# Antibody variants against a cupin domain

The target was an (S)-ureidoglycine aminohydrolase cupin domain-containing protein from Actinomycetes.

Target sequence: MTDHLLAPNAVLQGADVALADNPLAPEDVVAGSPRSGIVSLAAVGDTEVGVWELGVGVVQDTEVDEAFVVLSGEATVDFADGTPSLELRAGSIGRLAAGARTTWTVRETLRKVYVA

Starting antibody Fv, with heavy (H:) and light (L:) chains each numbered sequentially: VH: QVQLKQSGPGLVQPSQSLSITCTVSGFSLTDARIHWVRQSPGKGLEWLGVIFADGSEVYNTPFTSRLSINKDNSKSQVFFKMNSLQSNDTAIYYCAREEKSERGGLDYWGQGTLVTVSA VL: DILLTQSPVILSVSPGERVSFSCRASQSVTNYLHWYQQRTNGSPRLLIKYASTLVDGIPSRFSGSGSGTDFTLSINSVESEDIADYYCQQSKGLLLTFGAGTKLELK

Predicted complex (target, then binder):
């Protein structure tokens, strides 16, 4: 059954959404033992709307084209190419370019709504 | 008033474990991070690890295999355990507070626990 | 790891003189650089946070400056109670590091 957790004309509380485990490759974990979770909520046109979470630690990643809103947590995103770092907290709205190589330093478990 | 009080043994035999309890008052462990730092003549101030408000732990790389930090929020206690001590682990061990969401340094320190690993 | 290099190792000054302590980071820490005083037999005491913010209760003769990789702690008129070791520490990374310290002594 291909269900969207967020039906048309409905609402969810992003803080309460249950997430599926999103295993991190060991080589991507630089410090700590962070856990990640993710869930797809809906397709809106050609985009996916979902919720993603990353626990305390340092993790490297290669990004996809996305916009996001941070619901909770605190993190710094550093870019390998020298692009100025992002400082994230609740209410932050951000954009990540496809292929960007990032390092996430998470100081409080960060939960975000993404559109990609 | 914020205080961190340390207890634990001062003399440890080689290859044994070190346990130190840091009891805090004047703040909640759910509002702060507790760091552990040791000080020795050879290495100066050396950061060992941290336990975050949510209980997450991060250790300095050389210590990941032999250090554990735990806490009991209801008892306002943080527990430091390090295994397999050798003579170069002789140092003064401190617990220290970082207020959550501050990244502003370690504003309150315990009195220190002198740990001597006998030769 | 972010290496913090403090210089000089020892500062010898007369009471009332201005003194400055240097800390250099191996890479930028922006303003996440803090200064501590440690008197003989005492625990470290936070003096300055975020490179330049004086901690409540610390005498105004202490000040800090700098950003990025080069930082300075200053005492504008040294008093005898200022005899101590002084350390810098960075919190830009999740793994904290300390400088090796500078000893302040009176002539």
């Amino acid at each position: 059954m291909t269900d969207h957790l967020l039906a048309p004309n409905a609402v969810l509380q992003g803080a309460d959404v249950a997430l599926a485990d999103n295993p991190l490759a060991p080589e991507d974990v630089v410090a700590g033992s962070p856990r990640s979770g993710i869930v797809s909520l809906a397709a809106v046109g050609d985009t996916e709307v979902g919720v993603w979470e990353l626990g305390v630690g340092v993790v490297q990643d290669t990004e996809v084209d996305e916009a996001f809103v941070v619901l909770s947590g605190e993190a710094t995103v550093d870019f390998a190419d020298g692009t100025p770092s992002l400082e994230l907290r609740a209410g932050s709205i951000g954009r990540l370019a496809a292929g960007a190589r990032t390092t996430w330093t998470v100081r409080e478990t960060l939960r975000k709504v993404y559109v990609a | 008033q914020v205080q961190l009080k340390q207890s634990g043994p001062g003399l440890v035999q080689p290859s044994q474990s070190l346990s130190i309890t840091c009891t805090v008052s004047g703040f909640s462990l759910t509002d702060a991070r507790i760091h552990w730092v040791r000080q020795s003549p050879g290495k100066g101030l050396e950061w060992l690890g941290v336990i975050f408000a949510d209980g997450s732990e991060v250790y300095n790389t050389p210590f990941t295999s032999r250090l554990s930090i735990n806490k009991d929020n209801s008892k306002s206690q943080v527990f430091f355990k390090m295994n397999s001590l050798q003579s170069n682990d002789t140092a003064i061990y401190y617990c220290a507070r970082e207020e959550k969401s501050e990244r502003g340094g370690l504003d309150y320190w315990g009195q220190g626990t002198l740990v001597t690993v006998s030769a | 790891d972010i290496l913090l290099t403090q210089s000089p190792v020892i500062l010898s000054v007369s009471p009332g003189e201005r003194v400055s302590f240097s800390c250099r980071a191996s890479q930028s820490v922006t303003n996440y650089l803090h200064w501590y005083q440690q008197r003989t037999n005492g625990s470290p005491r936070l003096l300055i946070k975020y490179a330049s913010t004086l901690v409540d209760g610390i005498p105004s003769r202490f000040s800090g400056s700098g950003s990025g990789t080069d930082f300075t702690l200053s005492i504008n008129s040294v008093e005898s109670e200022d005899i101590a070791d002084y350390y810098c520490q960075q919190s830009k990374g999740l793994l904290l590091t300390f400088g090796a310290g500078t000893k302040l002594e009176l002539k």

All structures were model-generated, and the binding effects were predicted rather than measured.

## H:S101G

H:S101, in CDR-H3, formed a hydrogen bond with target E108. Replacing it with glycine strengthened predicted binding, and this variant became the baseline.

The glycine only grazed target E74 and E108, but H:R33 gained a salt bridge with target E74, and H:R103 a hydrogen bond to target T76. A smaller, more flexible residue may have let both arginines settle into place.

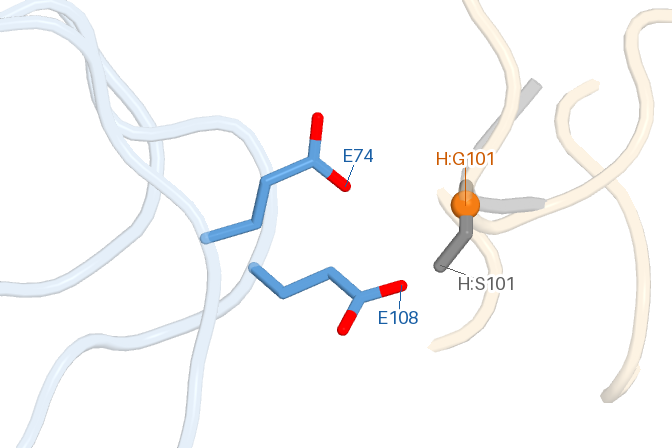
H:S101G, with the old side chain in gray, the new residue in orange, and target E74 and E108 in blue. In every panel, a dashed line is a polar contact in that particular model; the description keeps to bonds found in a majority of the models.

## H:K100R

The neighboring H:K100 rested against target E108. With arginine there, the modelled interaction was about as strong as before, so the baseline stayed. Arginine kept the packing and added a salt bridge to that glutamate, with no clear benefit.

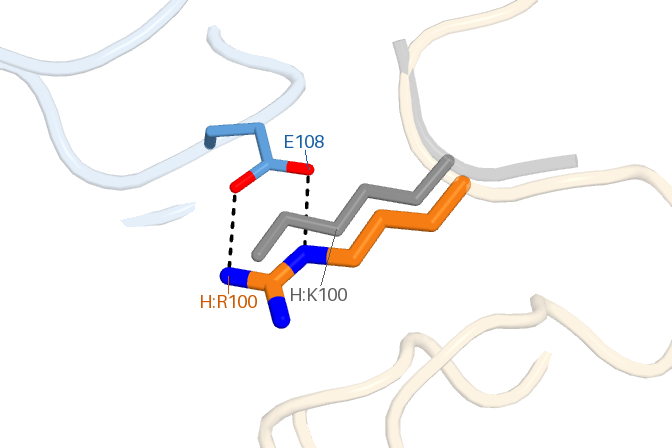
H:K100R beside target E108.

## H:K100H

The same lysine against target E108 was changed to histidine. Compared with the baseline, this was predicted to reduce affinity, and it was dropped. Histidine still packed against the glutamate and hydrogen-bonded to it, but it is mostly uncharged at neutral pH, which suggested that positive charge mattered here.

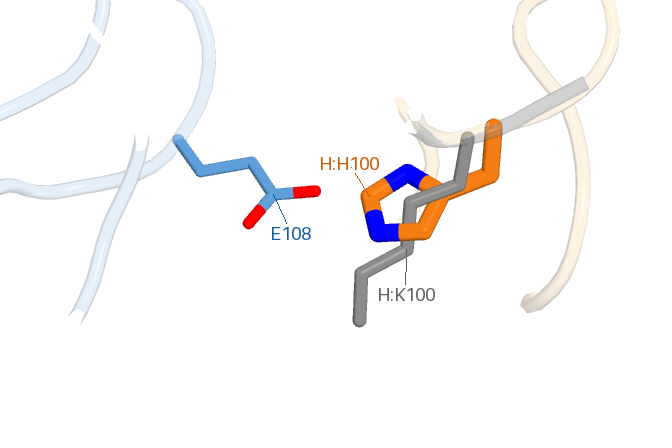
H:K100H beside target E108.

## L:K92R

In CDR-L3, L:K92 formed a salt bridge with target D78. Switching to arginine strengthened computed binding and was carried forward.

The bridge remained, joined by a hydrogen bond to target S85. Arginine's broad guanidinium group probably served two partners more easily than lysine's single amine could.

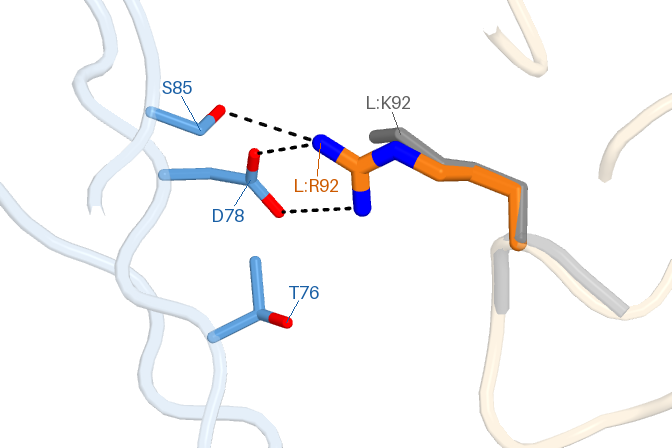
L:K92R with target T76, D78 and S85.

## H:V58I and H:K100R

This variant put isoleucine at H:V58, a CDR-H2 residue lying against target G32, and arginine at H:K100, next to target E108. Once both were in place, the predicted interaction was undermined, and the pair was set aside.

The arginine again bridged to target E108, and L:L94 gained contact with target R107, but the isoleucine only brushed target G32 and G57. Since H:K100R had been neutral earlier, isoleucine was the likelier cause.

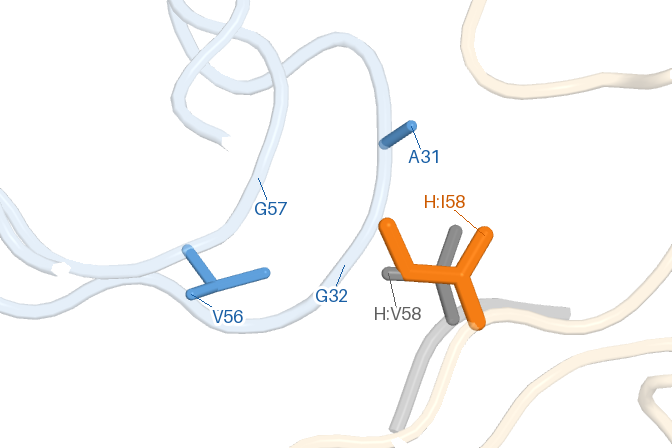
H:V58I with target A31, G32, V56 and G57.

## H:V58I

Here the valine against target G32 became isoleucine with no other change. Relative to the baseline, expected affinity fell, so valine stayed.

Isoleucine made only glancing contact with target A31, G32 and G57, while L:L94 lost its packing against target G57. Even one extra carbon may have disturbed the fit along this stretch of target backbone.

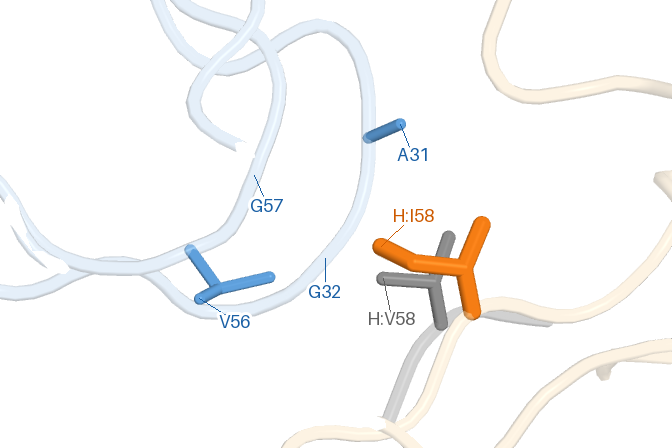
H:V58I near target A31, G32, V56 and G57.

## H:K100R and L:L94I

Arginine at H:K100, beside target E108, was now paired with isoleucine at L:L94, which sat against target G57, V58 and T105. Together they strengthened predicted binding, and both entered the baseline.

The arginine added its salt bridge to target E108, and the isoleucine touched the same residues as leucine had. Branching closer to the backbone may have suited this strand surface, but L:L94I was never tested alone, so the gain belonged to the pair.

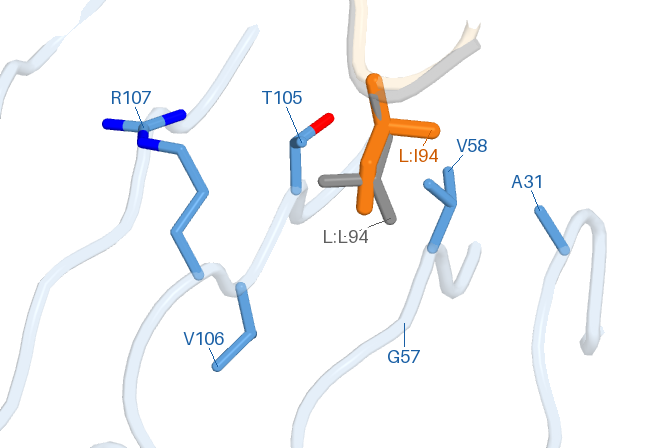
L:L94I among target residues including G57, V58 and T105.

## H:R103T

H:R103, in CDR-H3, hydrogen-bonded to target T76, formed a salt bridge with target E87, and lay against target R107 despite their like charges. Once threonine replaced it, the modelled interaction weakened, and arginine was retained.

Of those contacts, threonine kept only the packing. New backbone hydrogen bonds from L:S91 and L:R92 to target R107 apparently could not make up for the lost polar partners.

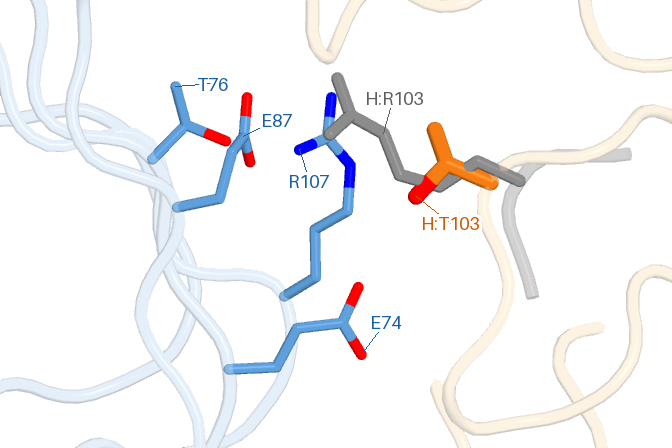
H:R103T with target E74, T76, E87 and R107.

## H:F52L

The ring of H:F52, in CDR-H2, packed against target V56 and R107. Leucine there was predicted to reduce affinity sharply and was rejected.

The variant could not be placed reliably on the target, so its contacts were unknown. A flat aromatic face may have covered the valine and arginine in a way that a branched side chain could not.

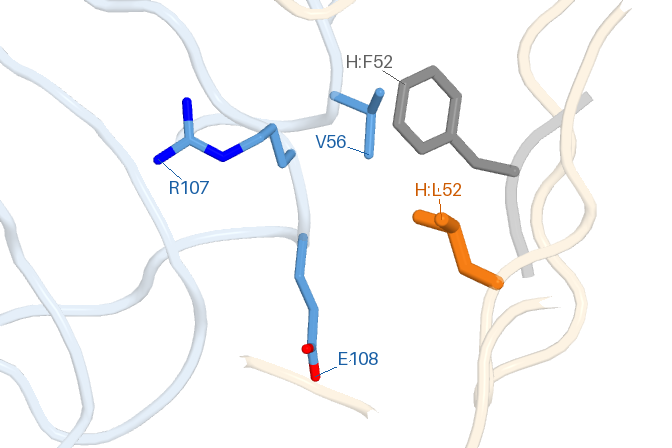
H:F52L with target V56, R107 and E108.

## H:S56I

H:S56, in the same loop, also touched target V56. Changing it to isoleucine greatly weakened predicted binding, so serine stayed.

No trustworthy bound structure emerged to explain the loss. Although isoleucine is chemically a good partner for valine, this spot may have had room only for something small.

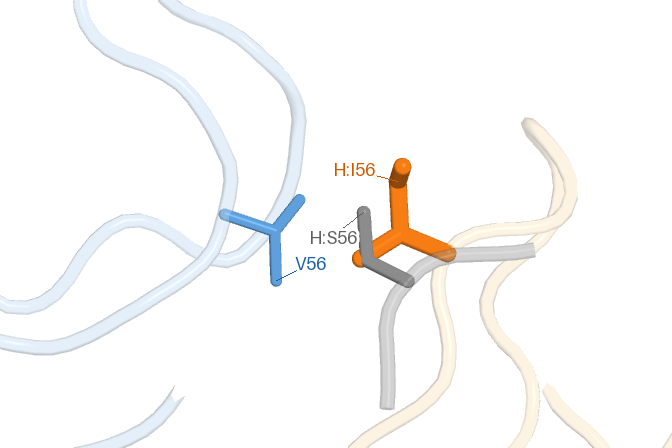
H:S56I beside target V56.

## H:R103K

Lysine took the place of H:R103, the partner of target T76, E87 and R107. With this replacement, the computed interaction was undermined, and the baseline held.

Lysine still leaned on target R107, but it bridged to target E74 instead of E87 and lost the bond to target T76. Elsewhere, H:R33 gained packing against target R107, and H:V58 against target G32. Charge alone seemed insufficient without arginine's reach and multiple hydrogen-bond donors.

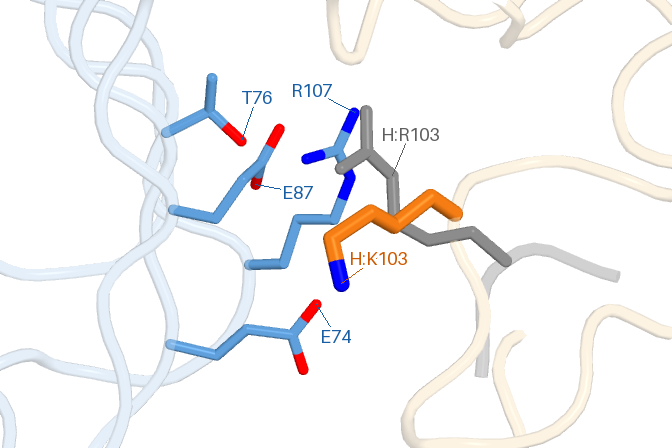
H:R103K with target E74, T76, E87 and R107.

## L:I94E

L:I94, nestled against target G57, V58 and T105, was changed to glutamate. Compared with the baseline, predicted affinity dropped steeply, and the variant was discarded.

Its position on the target was uncertain. Plausibly, burying a carboxylate against this uncharged patch cost too much, since the group would shed water without gaining a countercharge.

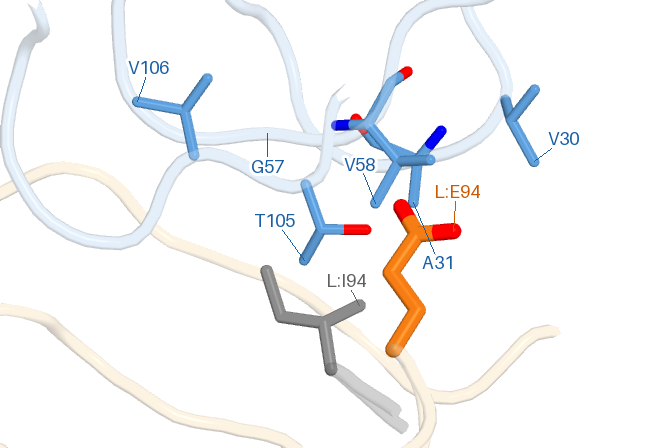
L:I94E laid onto the earlier design's pose, near target G57, V58 and T105.

## H:V58W

In this baseline, H:V58 only skimmed target A31 and G32. Tryptophan there severely weakened modelled binding and was not kept.

No dependable binding geometry was found. Together with the isoleucine result, this suggested that a light contact did not mean there was space to fill.

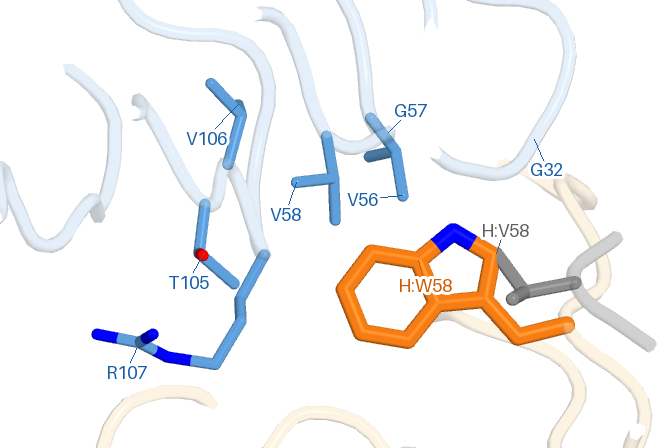
H:V58W among target residues including G32, V56 and G57.

## H:F52Y and H:G101F

Tyrosine replaced H:F52, which covered target V56 and R107, while phenylalanine replaced H:G101, which scarcely reached target E74 and E108. Once both were made, the predicted interaction was badly undermined, and neither was adopted.

Tyrosine kept the old ring's contacts, and the new phenylalanine pressed against both glutamates. A bulky nonpolar ring beside two acids seemed a poor match, but the tyrosine's hydroxyl could also have contributed.

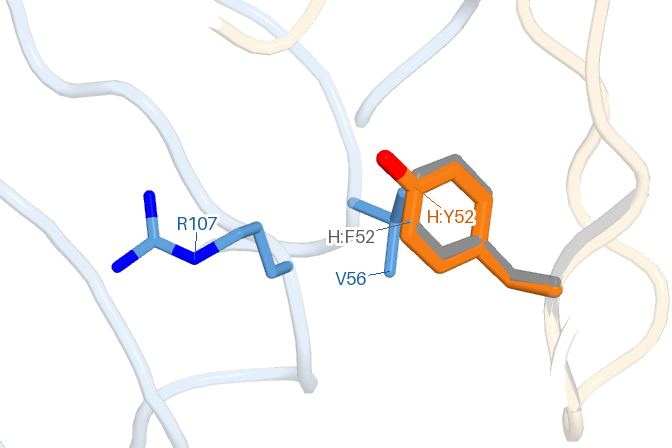
H:F52Y with target V56 and R107.

## H:R103H and L:Y32D

Histidine replaced H:R103, which engaged target T76, E87 and R107, and aspartate replaced L:Y32, a CDR-L1 residue just brushing target E87. The pair was predicted to reduce affinity, leaving the baseline in place.

Histidine kept only the packing against target R107, and aspartate found no stable partner. H:R33 lost a salt bridge to target E108 but gained packing against target R107. The L:S91 backbone also bonded to target R107, and H:V58 settled against target G32. The missing salt bridges or the new negative charge near target E87 could have explained the decline.

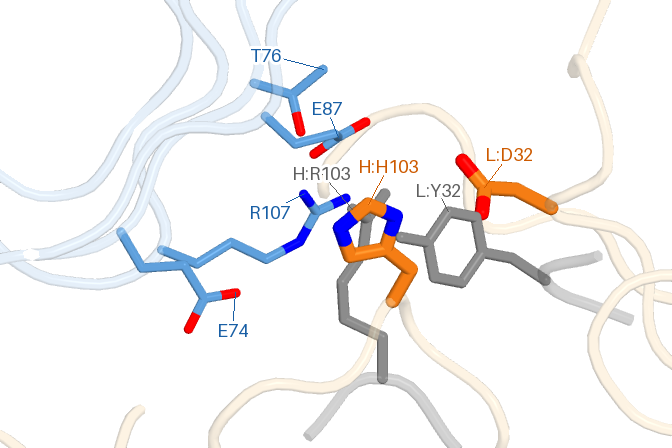
H:R103H and L:Y32D with target E74, T76, E87 and R107.

## L:R92S and L:I94P

L:R92, bonded to target D78 and S85, became serine, and L:I94, against target G57, V58 and T105, became proline. The combination greatly weakened computed binding and was rejected.

Serine made no lasting contact, while proline kept target V58 and T105 but lost G57. Lost polar bonds, poorer packing or a more constrained loop could each have played a part.

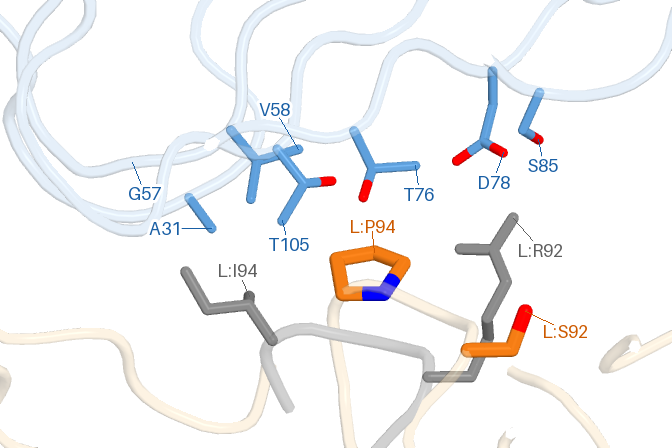
L:R92S and L:I94P with target G57, V58, D78, S85 and T105.

## The resulting design

The best design carried H:K100R, H:S101G, L:K92R and L:L94I. Its predicted binding was far better than that of the starting antibody, and its interface was modelled with confidence.

Final sequence: VH: QVQLKQSGPGLVQPSQSLSITCTVSGFSLTDARIHWVRQSPGKGLEWLGVIFADGSEVYNTPFTSRLSINKDNSKSQVFFKMNSLQSNDTAIYYCAREERGERGGLDYWGQGTLVTVSA VL: DILLTQSPVILSVSPGERVSFSCRASQSVTNYLHWYQQRTNGSPRLLIKYASTLVDGIPSRFSGSGSGTDFTLSINSVESEDIADYYCQQSRGILLTFGAGTKLELK

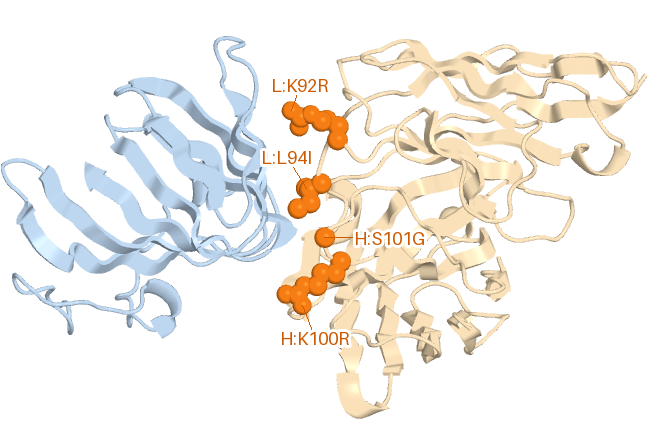
The whole final complex, with the target in pale blue, the binder in pale orange and the changed side chains as orange spheres.

## What this target wanted from a binder

The predictions favored arginines facing the target's acidic residues: H:R33 at target E74 and E108, H:R103 at target E87 with a hydrogen bond to T76, and L:R92 at target D78 with one to S85. Lysine did less well at the last two positions, whereas H:100, facing target E108, accepted either basic residue.

They also favored closely fitted packing, with aromatic H:F52 against target V56 and R107, and aliphatic L:I94 against target G57, V58 and T105. Small residues fared best at H:S56, H:V58 and H:G101.

The changes to avoid, by these predictions, were added bulk at H:56 or H:58, loss of the ring at H:52, an acid at L:94, and short or neutral side chains in place of the positive ones.